Engineer: This site on the outer membrane protein TolC from Leptospira ryugenii mixes exposed hydrophobic side chains with acidic ones. How does an antibody Fv cover the first kind without stranding the second?

The target is: MKIDEALQIMQSSLDSLKESEVIKVSIKVTPELVLLGKGSPFDSLGFVTLMTEMEDRMSRLTGQDIFFNIMEVSNFNIDNPFLSAQAFGEYMISLV

The starting Fv is: VH: EVQLQESGPSLVKPSQTLSLTCSVTGDSVTSRGWSWIRKFPGNKLEYMGYISTGGSTYYHPSLKSRISITRDTSKNQYYLQLNSVTTEDTATYYCAREGLKYWGQGTSVTVSS VL: DIVLTQSPATLSVTPGDSVSLSCRASQSVKGLLHWYQQKSHESPRLLIKYISTRVSGIPSRFSGSGSGTDFTLSINSVETEDFGMYFCQQAFYLPFTFGGGTKLEIK

Modelled complex:
Amino acid sequence: MKIDEALQIMQSSLDSLKESEVIKVSIKVTPELVLLGKGSPFDSLGFVTLMTEMEDRMSRLTGQDIFFNIMEVSNFNIDNPFLSAQAFGEYMISLV
Amino acid sequence: EVQLQESGPSLVKPSQTLSLTCSVTGDSVTSRGWSWIRKFPGNKLEYMGYISTGGSTYYHPSLKSRISITRDTSKNQYYLQLNSVTTEDTATYYCAREGLKYWGQGTSVTVSS
Amino acid sequence: DIVLTQSPATLSVTPGDSVSLSCRASQSVKGLLHWYQQKSHESPRLLIKYISTRVSGIPSRFSGSGSGTDFTLSINSVETEDFGMYFCQQAFYLPFTFGGGTKLEIK
């Protein structure tokens, strides 16, 4: 899996959140999109729903039950939590 | 299908080192993060630490001076070492895959003279 | 460390009863709150992830809810195989922490 494919999984997941009105506006995935932390467009419900949607898509893709651990994302700092789409995408690649 | 199995001694004397092995099948020990968790008598669960896909480790602050988590890619295993044990380390020890969905069956360890 | 406080410590019920188990966090865990079942001599079994998402293979009688710091696991019409320990767990702050558990036992 390549980074563009990981970002597309995120995009499909966000499109689903828009359809279900968990988020109120369409959000384009860019590498700089903030999933968690300062500048994130997501509240807690939006963030965990996004995690669930991505886990479901990753599980179907890999044939395994995927359950993320955000502490595996490179440079994640629990004292100042921040999670970009690029960093999370790289973590998703590492699970394939 | 991912399977994990703990192995090691069931009885360890105080001041000794507890060494446990987790054998992983159905997944690569380098493609995931792997954790150790223990359950004390009285049903208290404690997250002990993990080793990341890249080999970096995290340890519970209360254990940091005496815990070590390592892995051996050729055997597809990862390990717990806990130094200078006391009776308070008596517990059931579990290995688990990162998101804590897949757990081993657990191994009971008693620390006693 | 984030403290997860589970109540009650013990629930004694008859099969067919519906129950709710409480978990309260000492601060927000950003929705990374999970529920496990553990029966005697078994490893923990993940039931609910992210507050309310039932894991594949978990019966529909289990459900999770909550927000902020207050979370609930509900079991609609308890079955005999449901008796055992239930733990909440947070996965946002290190160290990850578990609640003290609720024992579900037959009345």
């Amino acid at each position: 899996m390549k980074i563009d494919e990981a970002l597309q999984i995120m995009q499909s997941s966000l499109d689903s959140l828009k359809e279900s009105e968990v988020i109120k506006v369409s959000i384009k995935v860019t590498p700089e999109l903030v999933l968690l932390g300062k500048g994130s467009p997501f509240d807690s419900l939006g963030f965990v729903t996004l995690m669930t949607e991505m886990e479901d898509r990753m599980s179907r893709l890999t044939g395994q039950d995927i359950f993320f651990n955000i502490m595996e994302v490179s440079n994640f700092n629990i004292d100042n939590p921040f999670l970009s789409a690029q960093a999370f995408g790289e973590y998703m690649i590492s699970l394939v | 299908e991912v399977q994990l199995q703990e192995s090691g001694p069931s009885l360890v004397k105080p001041s000794q080192t507890l060494s446990l092995t987790c054998s992983v099948t159905g997944d690569s020990v380098t493609s995931r993060g792997w954790s150790w968790i223990r359950k004390f008598p009285g049903n208290k669960l404690e997250y002990m630490g993990y080793i990341s896909t890249g080999g970096s480790t995290y340890y519970h602050p209360s254990l940091k001076s005496r815990i070590s988590i390592t892995r051996d890619t050729s055997k597809n295993q990862y390990y717990l070492q806990l130094n200078s044990v006391t009776t308070e380390d008596t517990a059931t020890y579990y290995c688990a895959r990162e998101g804590l969905k897949y757990w081993g069956q657990g191994t009971s360890v008693t620390v006693s003279s | 460390d984030i403290v997860l406080t589970q109540s009650p410590a013990t629930l004694s019920v008859t099969p067919g009863d519906s129950v709710s188990l409480s978990c309260r966090a000492s601060q927000s865990v950003k929705g990374l709150l999970h529920w496990y079942q553990q029966k005697s001599h078994e490893s923990p079994r993940l039931l609910i992830k992210y507050i309310s998402t039932r894991v594949s293979g978990i019966p529909s009688r289990f459900s999770g809810s909550g927000s902020g710091t207050d979370f609930t696991l509900s079991i609609n019409s308890v079955e005999t195989e449901d008796f055992g320990m239930y733990f909440c767990q947070q996965a946002f702050y290190l160290p990850f922490t578990f609640g003290g558990g609720t024992k579900l036992e037959i009345k």

Analyst: The structures and binding outcomes here all come from computation, not measurement. Numbering is sequential along each chain, and residues without VH or VL belong to the target. Initially, VL side chains cover F47, F67, I70 and M71, while VL K49 pairs with E55 and VH K101 with D65. Each mutant is compared with the baseline, the best design so far.

Engineer: After VL F96→K in CDR-L3, how well does it bind?

Analyst: Probably about as well as before. The ring's contact with M71 gives way to a hydrogen bond with N69, plausibly an even trade. The baseline stays.

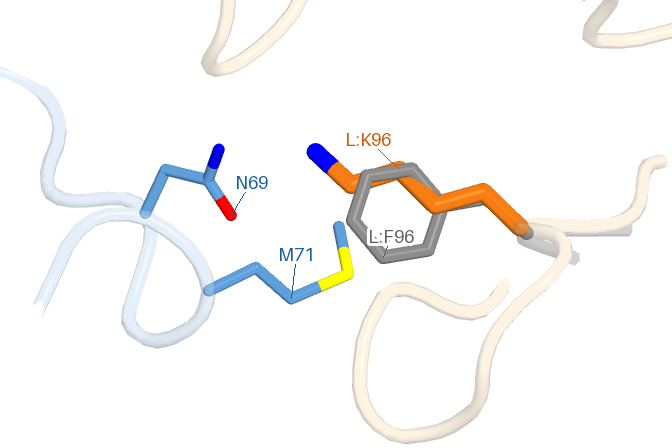
VL F96→K near N69 and M71, with the old side chain gray, the new one orange and target residues blue. These views use one predicted model apiece and draw its polar contacts as dashes; the description keeps to bonds found in a majority of the models.

Engineer: Do VL G31→L and VL Y50→W make it stick better?

Analyst: No, predicted binding is far worse. VL G31 grazes V48, while VL Y50 lies against V48, M51 and F67 and hydrogen-bonds to E55. The mutant cannot be placed reliably. Either larger residue might crowd the helix.

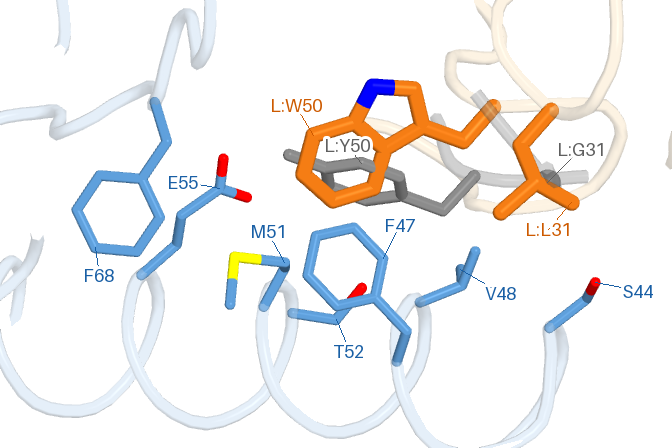
VL G31→L and VL Y50→W near V48, M51 and E55.

Engineer: Your verdict on VH G99→E with VL G31→V: tighter, looser or the same?

Analyst: Much looser, by prediction, with no dependable binding position. VH G99 in CDR-H3 skims F67, F68 and N69. Burying a charge there could be costly, as could a branched side chain beside V48.

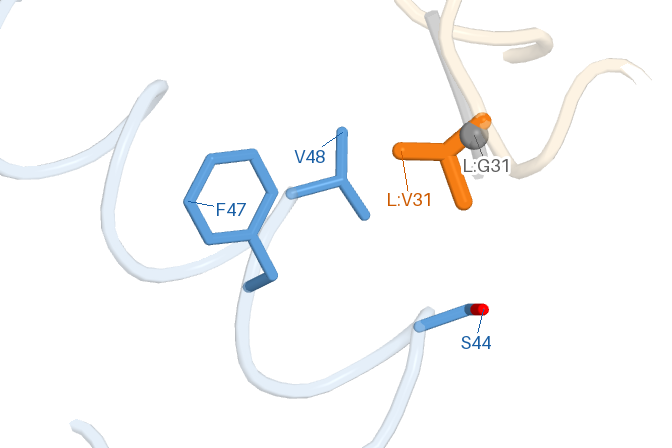
VL G31→V near S44, F47 and V48.

Engineer: Is the mutant with VH S52→N and VL T53→Q worse than the baseline?

Analyst: Yes, far worse in the model, and its placement is uncertain. The original residues only brush E72 and T52, respectively, so their contacts do not explain the drop.

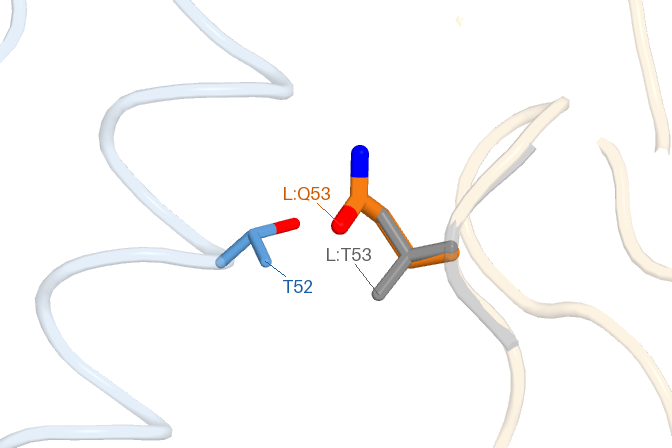
VL T53→Q beside T52.

Engineer: How does it bind after VH K101→H?

Analyst: Probably better than before. The salt bridge to D65 becomes a hydrogen bond, and the ring rests against both D65 and F67. Histidine seems suited to this boundary between acid and aromatic. New hydrogen bonds to Q64 and E72 elsewhere may also help. This becomes the baseline.

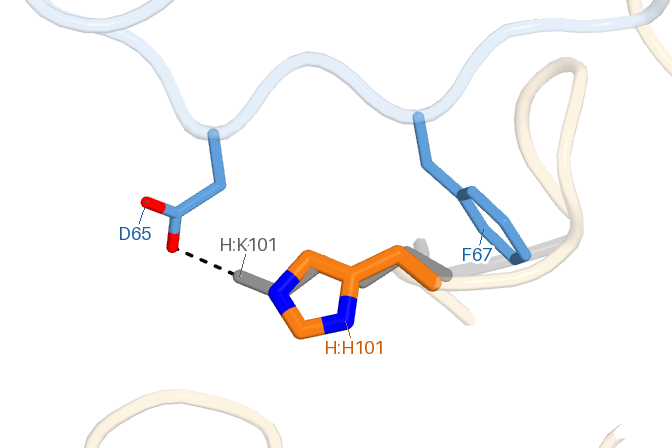
VH K101→H with D65 and F67.

Engineer: Do VL K30→Y and VL L32→F in CDR-L1 improve binding?

Analyst: Yes, an improvement is predicted. VL F32 keeps the leucine's contacts with F47 and I70 and adds V48, while VL Y30, like the lysine, only grazes the helix. Fuller hydrophobic coverage is a plausible reason, though the credit belongs to the pair. Both carry forward.

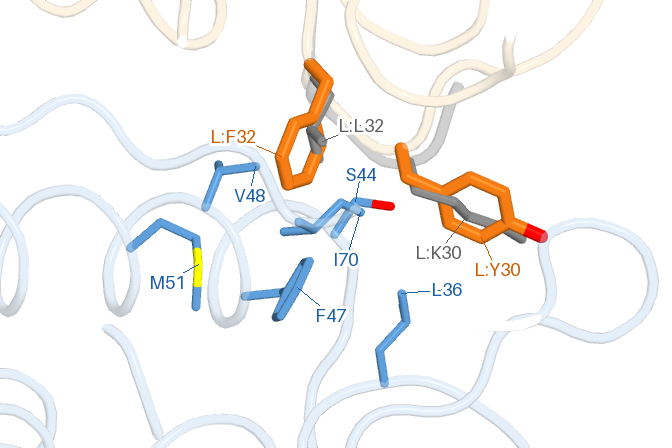
VL K30→Y and VL L32→F near S44, F47, V48 and I70.

Engineer: On this baseline, is VL F96→K tighter, looser or the same?

Analyst: Looser, the model says. The ring now contacts N69 and M71, whereas lysine scarcely reaches N69. Without the hydrogen bond it made earlier, little seems to repay the lost contact.

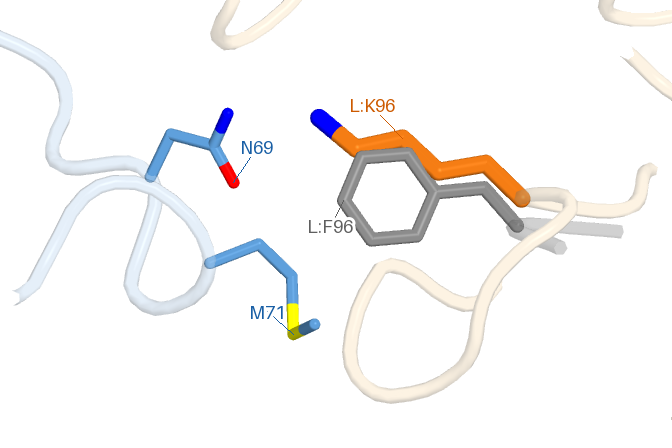
VL F96→K beside N69 and M71.

Engineer: Is the mutant with VH G99→P and VH H101→L a weaker binder?

Analyst: Yes, predicted to be much weaker. Proline meets F67 and N69, but leucine loses the histidine's hold on D65 and F67. The Fv shifts, and VH R32 loses its hydrogen bonds to Q64 and L95. The effects of the two changes cannot be separated here.

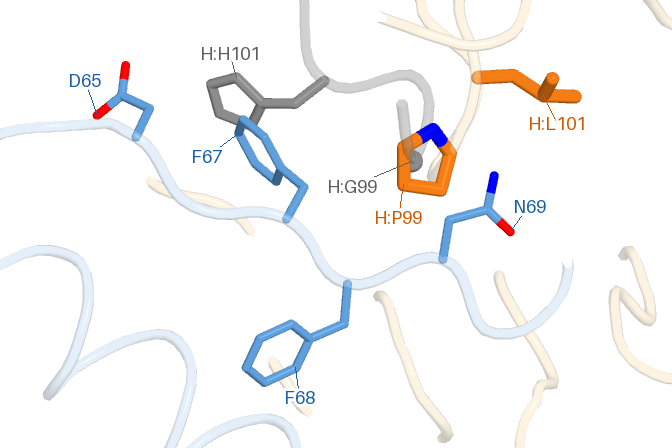
VH G99→P and VH H101→L near D65, F67 and N69.

Engineer: After VH S31→Q and VH T53→S, how well does it bind?

Analyst: Probably better. In CDR-H2, VH S53 keeps the backbone hydrogen bond to E72 and adds a side-chain one, perhaps because its hydroxyl turns more freely. VH Q31 stays peripheral, near S94, L95 and now V96. Neither change is tested alone, and both join the baseline.

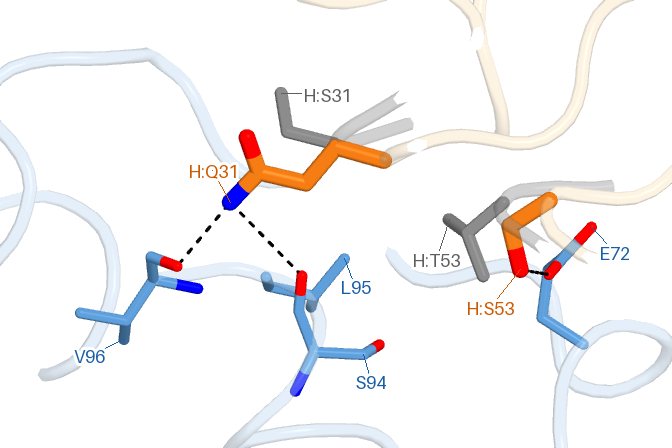
VH S31→Q and VH T53→S near E72, S94, L95 and V96.

Engineer: Do VH S52→H and VH G99→P make it stick better?

Analyst: Yes, modelled binding improves, and both are kept. Where serine hardly reaches E72, histidine lies against it and hydrogen-bonds to the M71 backbone. Proline, lacking an amide hydrogen, trades glycine's backbone bond with F67 for close contact with F67, F68 and N69. VH R32 again loses its bonds, so the leucine at VH 101 looks the likelier cause of the earlier drop.

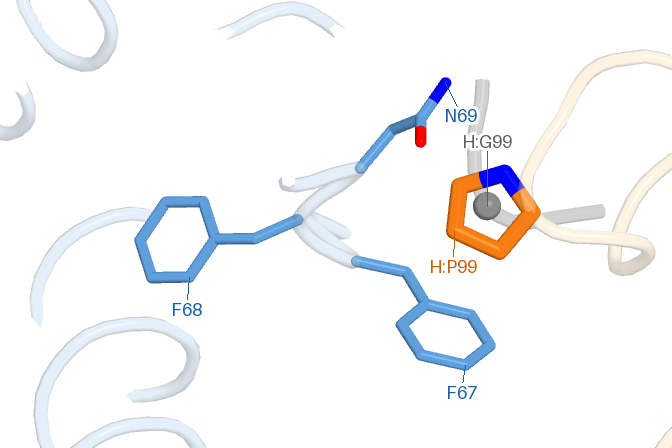
VH G99→P against F67, F68 and N69.

Engineer: What is the verdict on VH P99→E with VL Y50→H?

Analyst: Far looser, as computed, with no trustworthy placement. Glutamate puts charge where proline meets F67 and F68, and histidine offers V48, T52 and F67 a smaller, more polar ring. Either could be responsible.

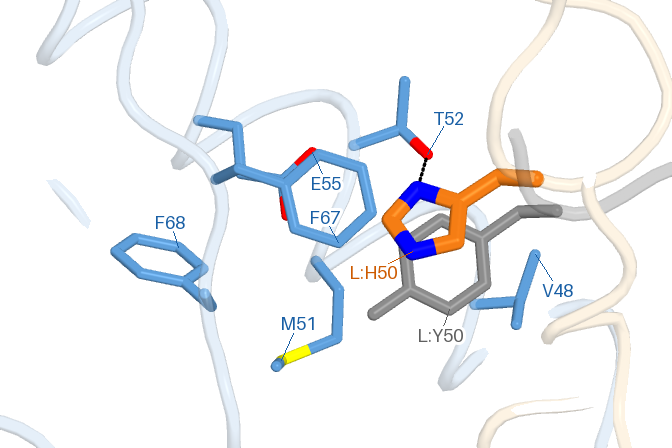
VL Y50→H near V48, T52 and F67.

Engineer: Is the mutant with VH G33→Q and VL G31→F worse than the baseline?

Analyst: Yes, far worse by prediction, and the complex is poorly defined. These glycines sit close to E72 and V48, respectively, and one or both may lack room for a side chain.

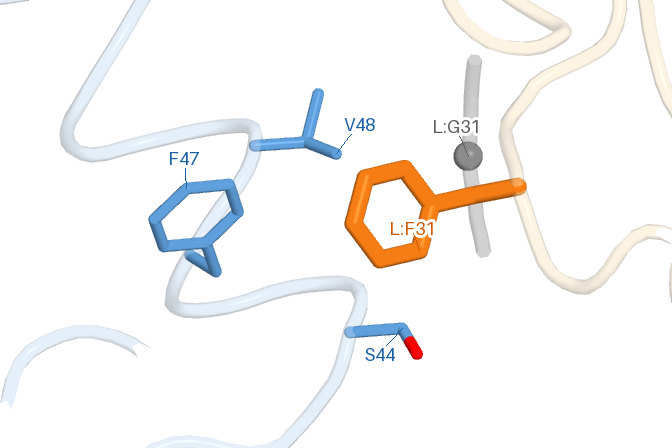
VL G31→F near S44, F47 and V48.

Engineer: How does it fare after VH R32→H and VL F32→I?

Analyst: It probably binds much less well. VH R32 is already marginal, and histidine keeps only a glancing contact with E72. Isoleucine loses I70 and hardly reaches F47 and V48. That uncovered patch is the more obvious suspect, though the changes come together.

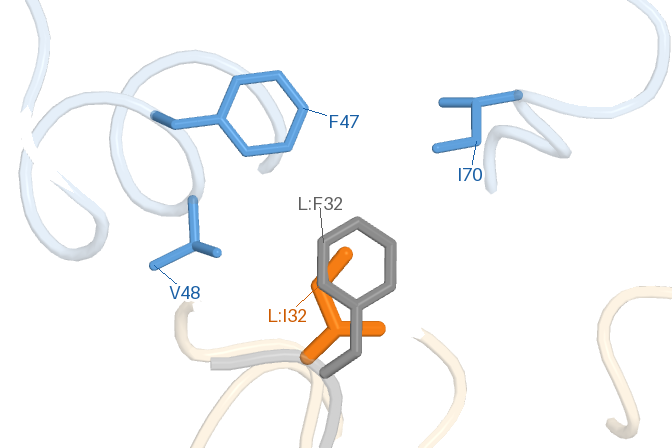
VL F32→I with F47, V48 and I70.

Engineer: Does VL F96→L improve binding?

Analyst: No, predicted binding is far worse. Leucine loses the ring's contact with M71 and finds no stable replacement, and VH H52 loses its bond to the M71 backbone. Hydrophobicity alone seems insufficient, so reach and shape may matter.

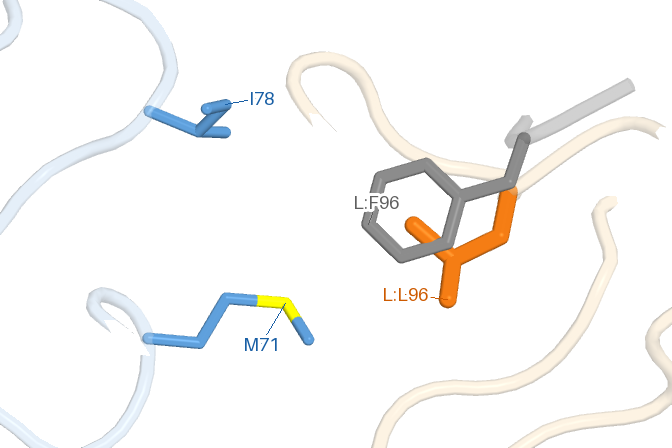
VL F96→L near M71 and I78.

Engineer: Tighter, looser or the same with VL F32→Q?

Analyst: Much looser in the model. Glutamine merely skims F47 and abandons V48 and I70, despite new hydrogen bonds from VL Y30 and VL Y50. This single change suggests that the patch needs a broad nonpolar cover.

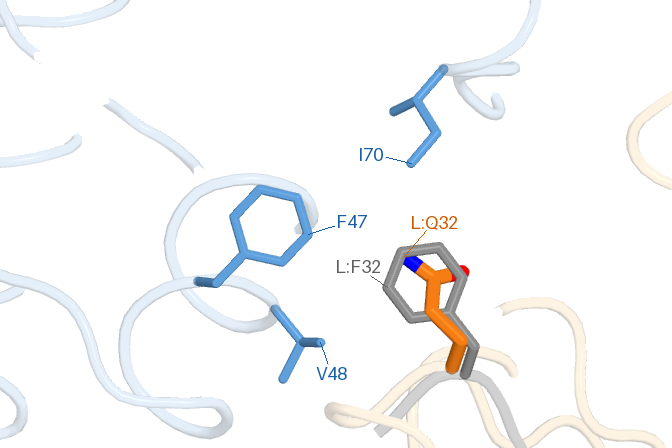
VL F32→Q with F47, V48 and I70.

Engineer: Is the mutant with VH P99→V and VH H101→N worse?

Analyst: Yes, it is expected to bind far worse. Valine keeps F67 and N69 but loses F68, and asparagine touches F67 without the hydrogen bond to D65. VH Y50 and VL F96 also leave M71, so the disturbance seems to spread beyond CDR-H3.

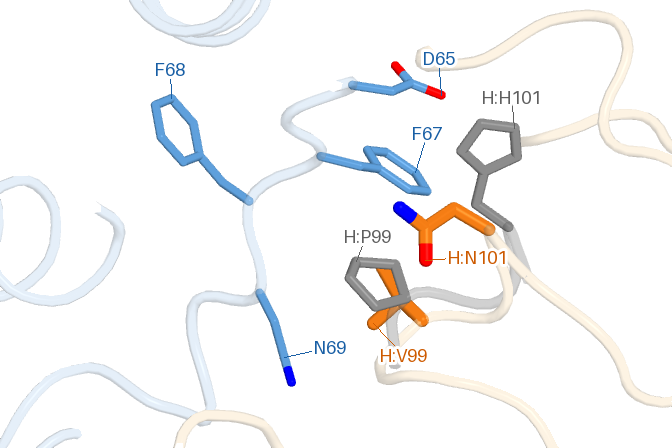
VH P99→V and VH H101→N near D65, F67, F68 and N69.

Engineer: After VH G33→F in CDR-H1, how well does it bind?

Analyst: Probably far less well, with no reliable placement. Glycine only just touches E72, and a ring may not fit there. A light contact need not mean spare room.

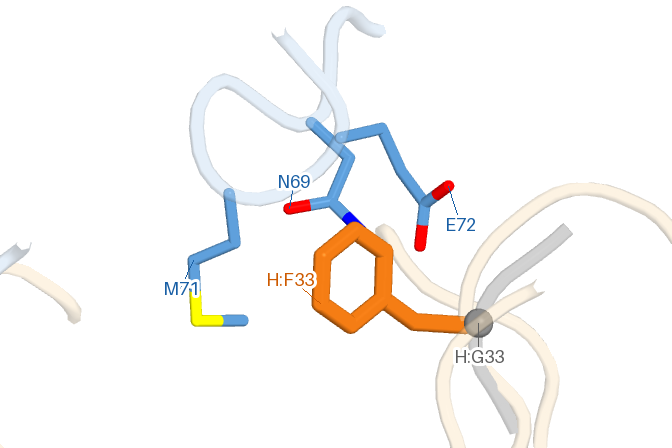
VH G33→F laid onto the earlier design's pose, near N69, M71 and E72.

Engineer: Do VH Y50→R and VL Y50→I make it stick better?

Analyst: No, computed binding is far worse, and the arrangement is uncertain. VH Y50 covers M71, while VL Y50 spans V48, T52 and F67. A charge beside methionine or a shorter reach across that span could each be to blame.

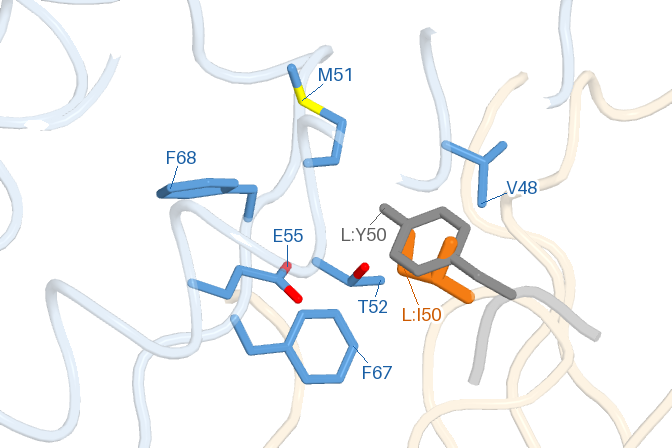
VL Y50→I near V48, T52 and F67.

Engineer: Which design comes out best?

Analyst: The one carrying VH S31→Q, VH S52→H, VH T53→S, VH G99→P, VH K101→H, VL K30→Y and VL L32→F. It is predicted to bind far better than the start, with a confidently modelled interface.

Its sequence is: VH: EVQLQESGPSLVKPSQTLSLTCSVTGDSVTQRGWSWIRKFPGNKLEYMGYIHSGGSTYYHPSLKSRISITRDTSKNQYYLQLNSVTTEDTATYYCAREPLHYWGQGTSVTVSS VL: DIVLTQSPATLSVTPGDSVSLSCRASQSVYGFLHWYQQKSHESPRLLIKYISTRVSGIPSRFSGSGSGTDFTLSINSVETEDFGMYFCQQAFYLPFTFGGGTKLEIK

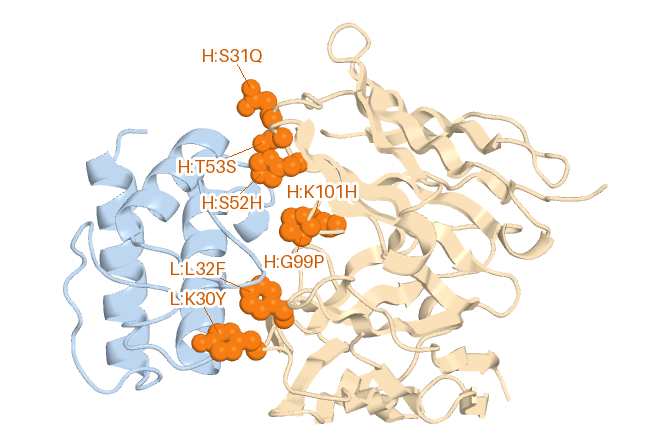
The whole final complex, with the target pale blue, the binder pale orange and side chains that differ from the start as orange spheres.

Engineer: What does this target want from a binder?

Analyst: The predictions favor rings over its hydrophobic surfaces: VL F32 on F47, V48 and I70, with VL Y30 alongside; VL F96 and VH Y50 on M71; and VL Y50 and VH P99 around F67. They favor polar partners for the acids: VH H101 for D65, VH H52 and VH S53 around E72, and VL K49 for E55, though several of these are never varied alone.

They argue against replacing VL F32 or VL F96 with smaller or polar residues, and against bulk at VH G33. With less certainty, since the evidence comes from paired changes, they also disfavor enlarging VL G31, replacing VL Y50 or placing an acid at VH 99.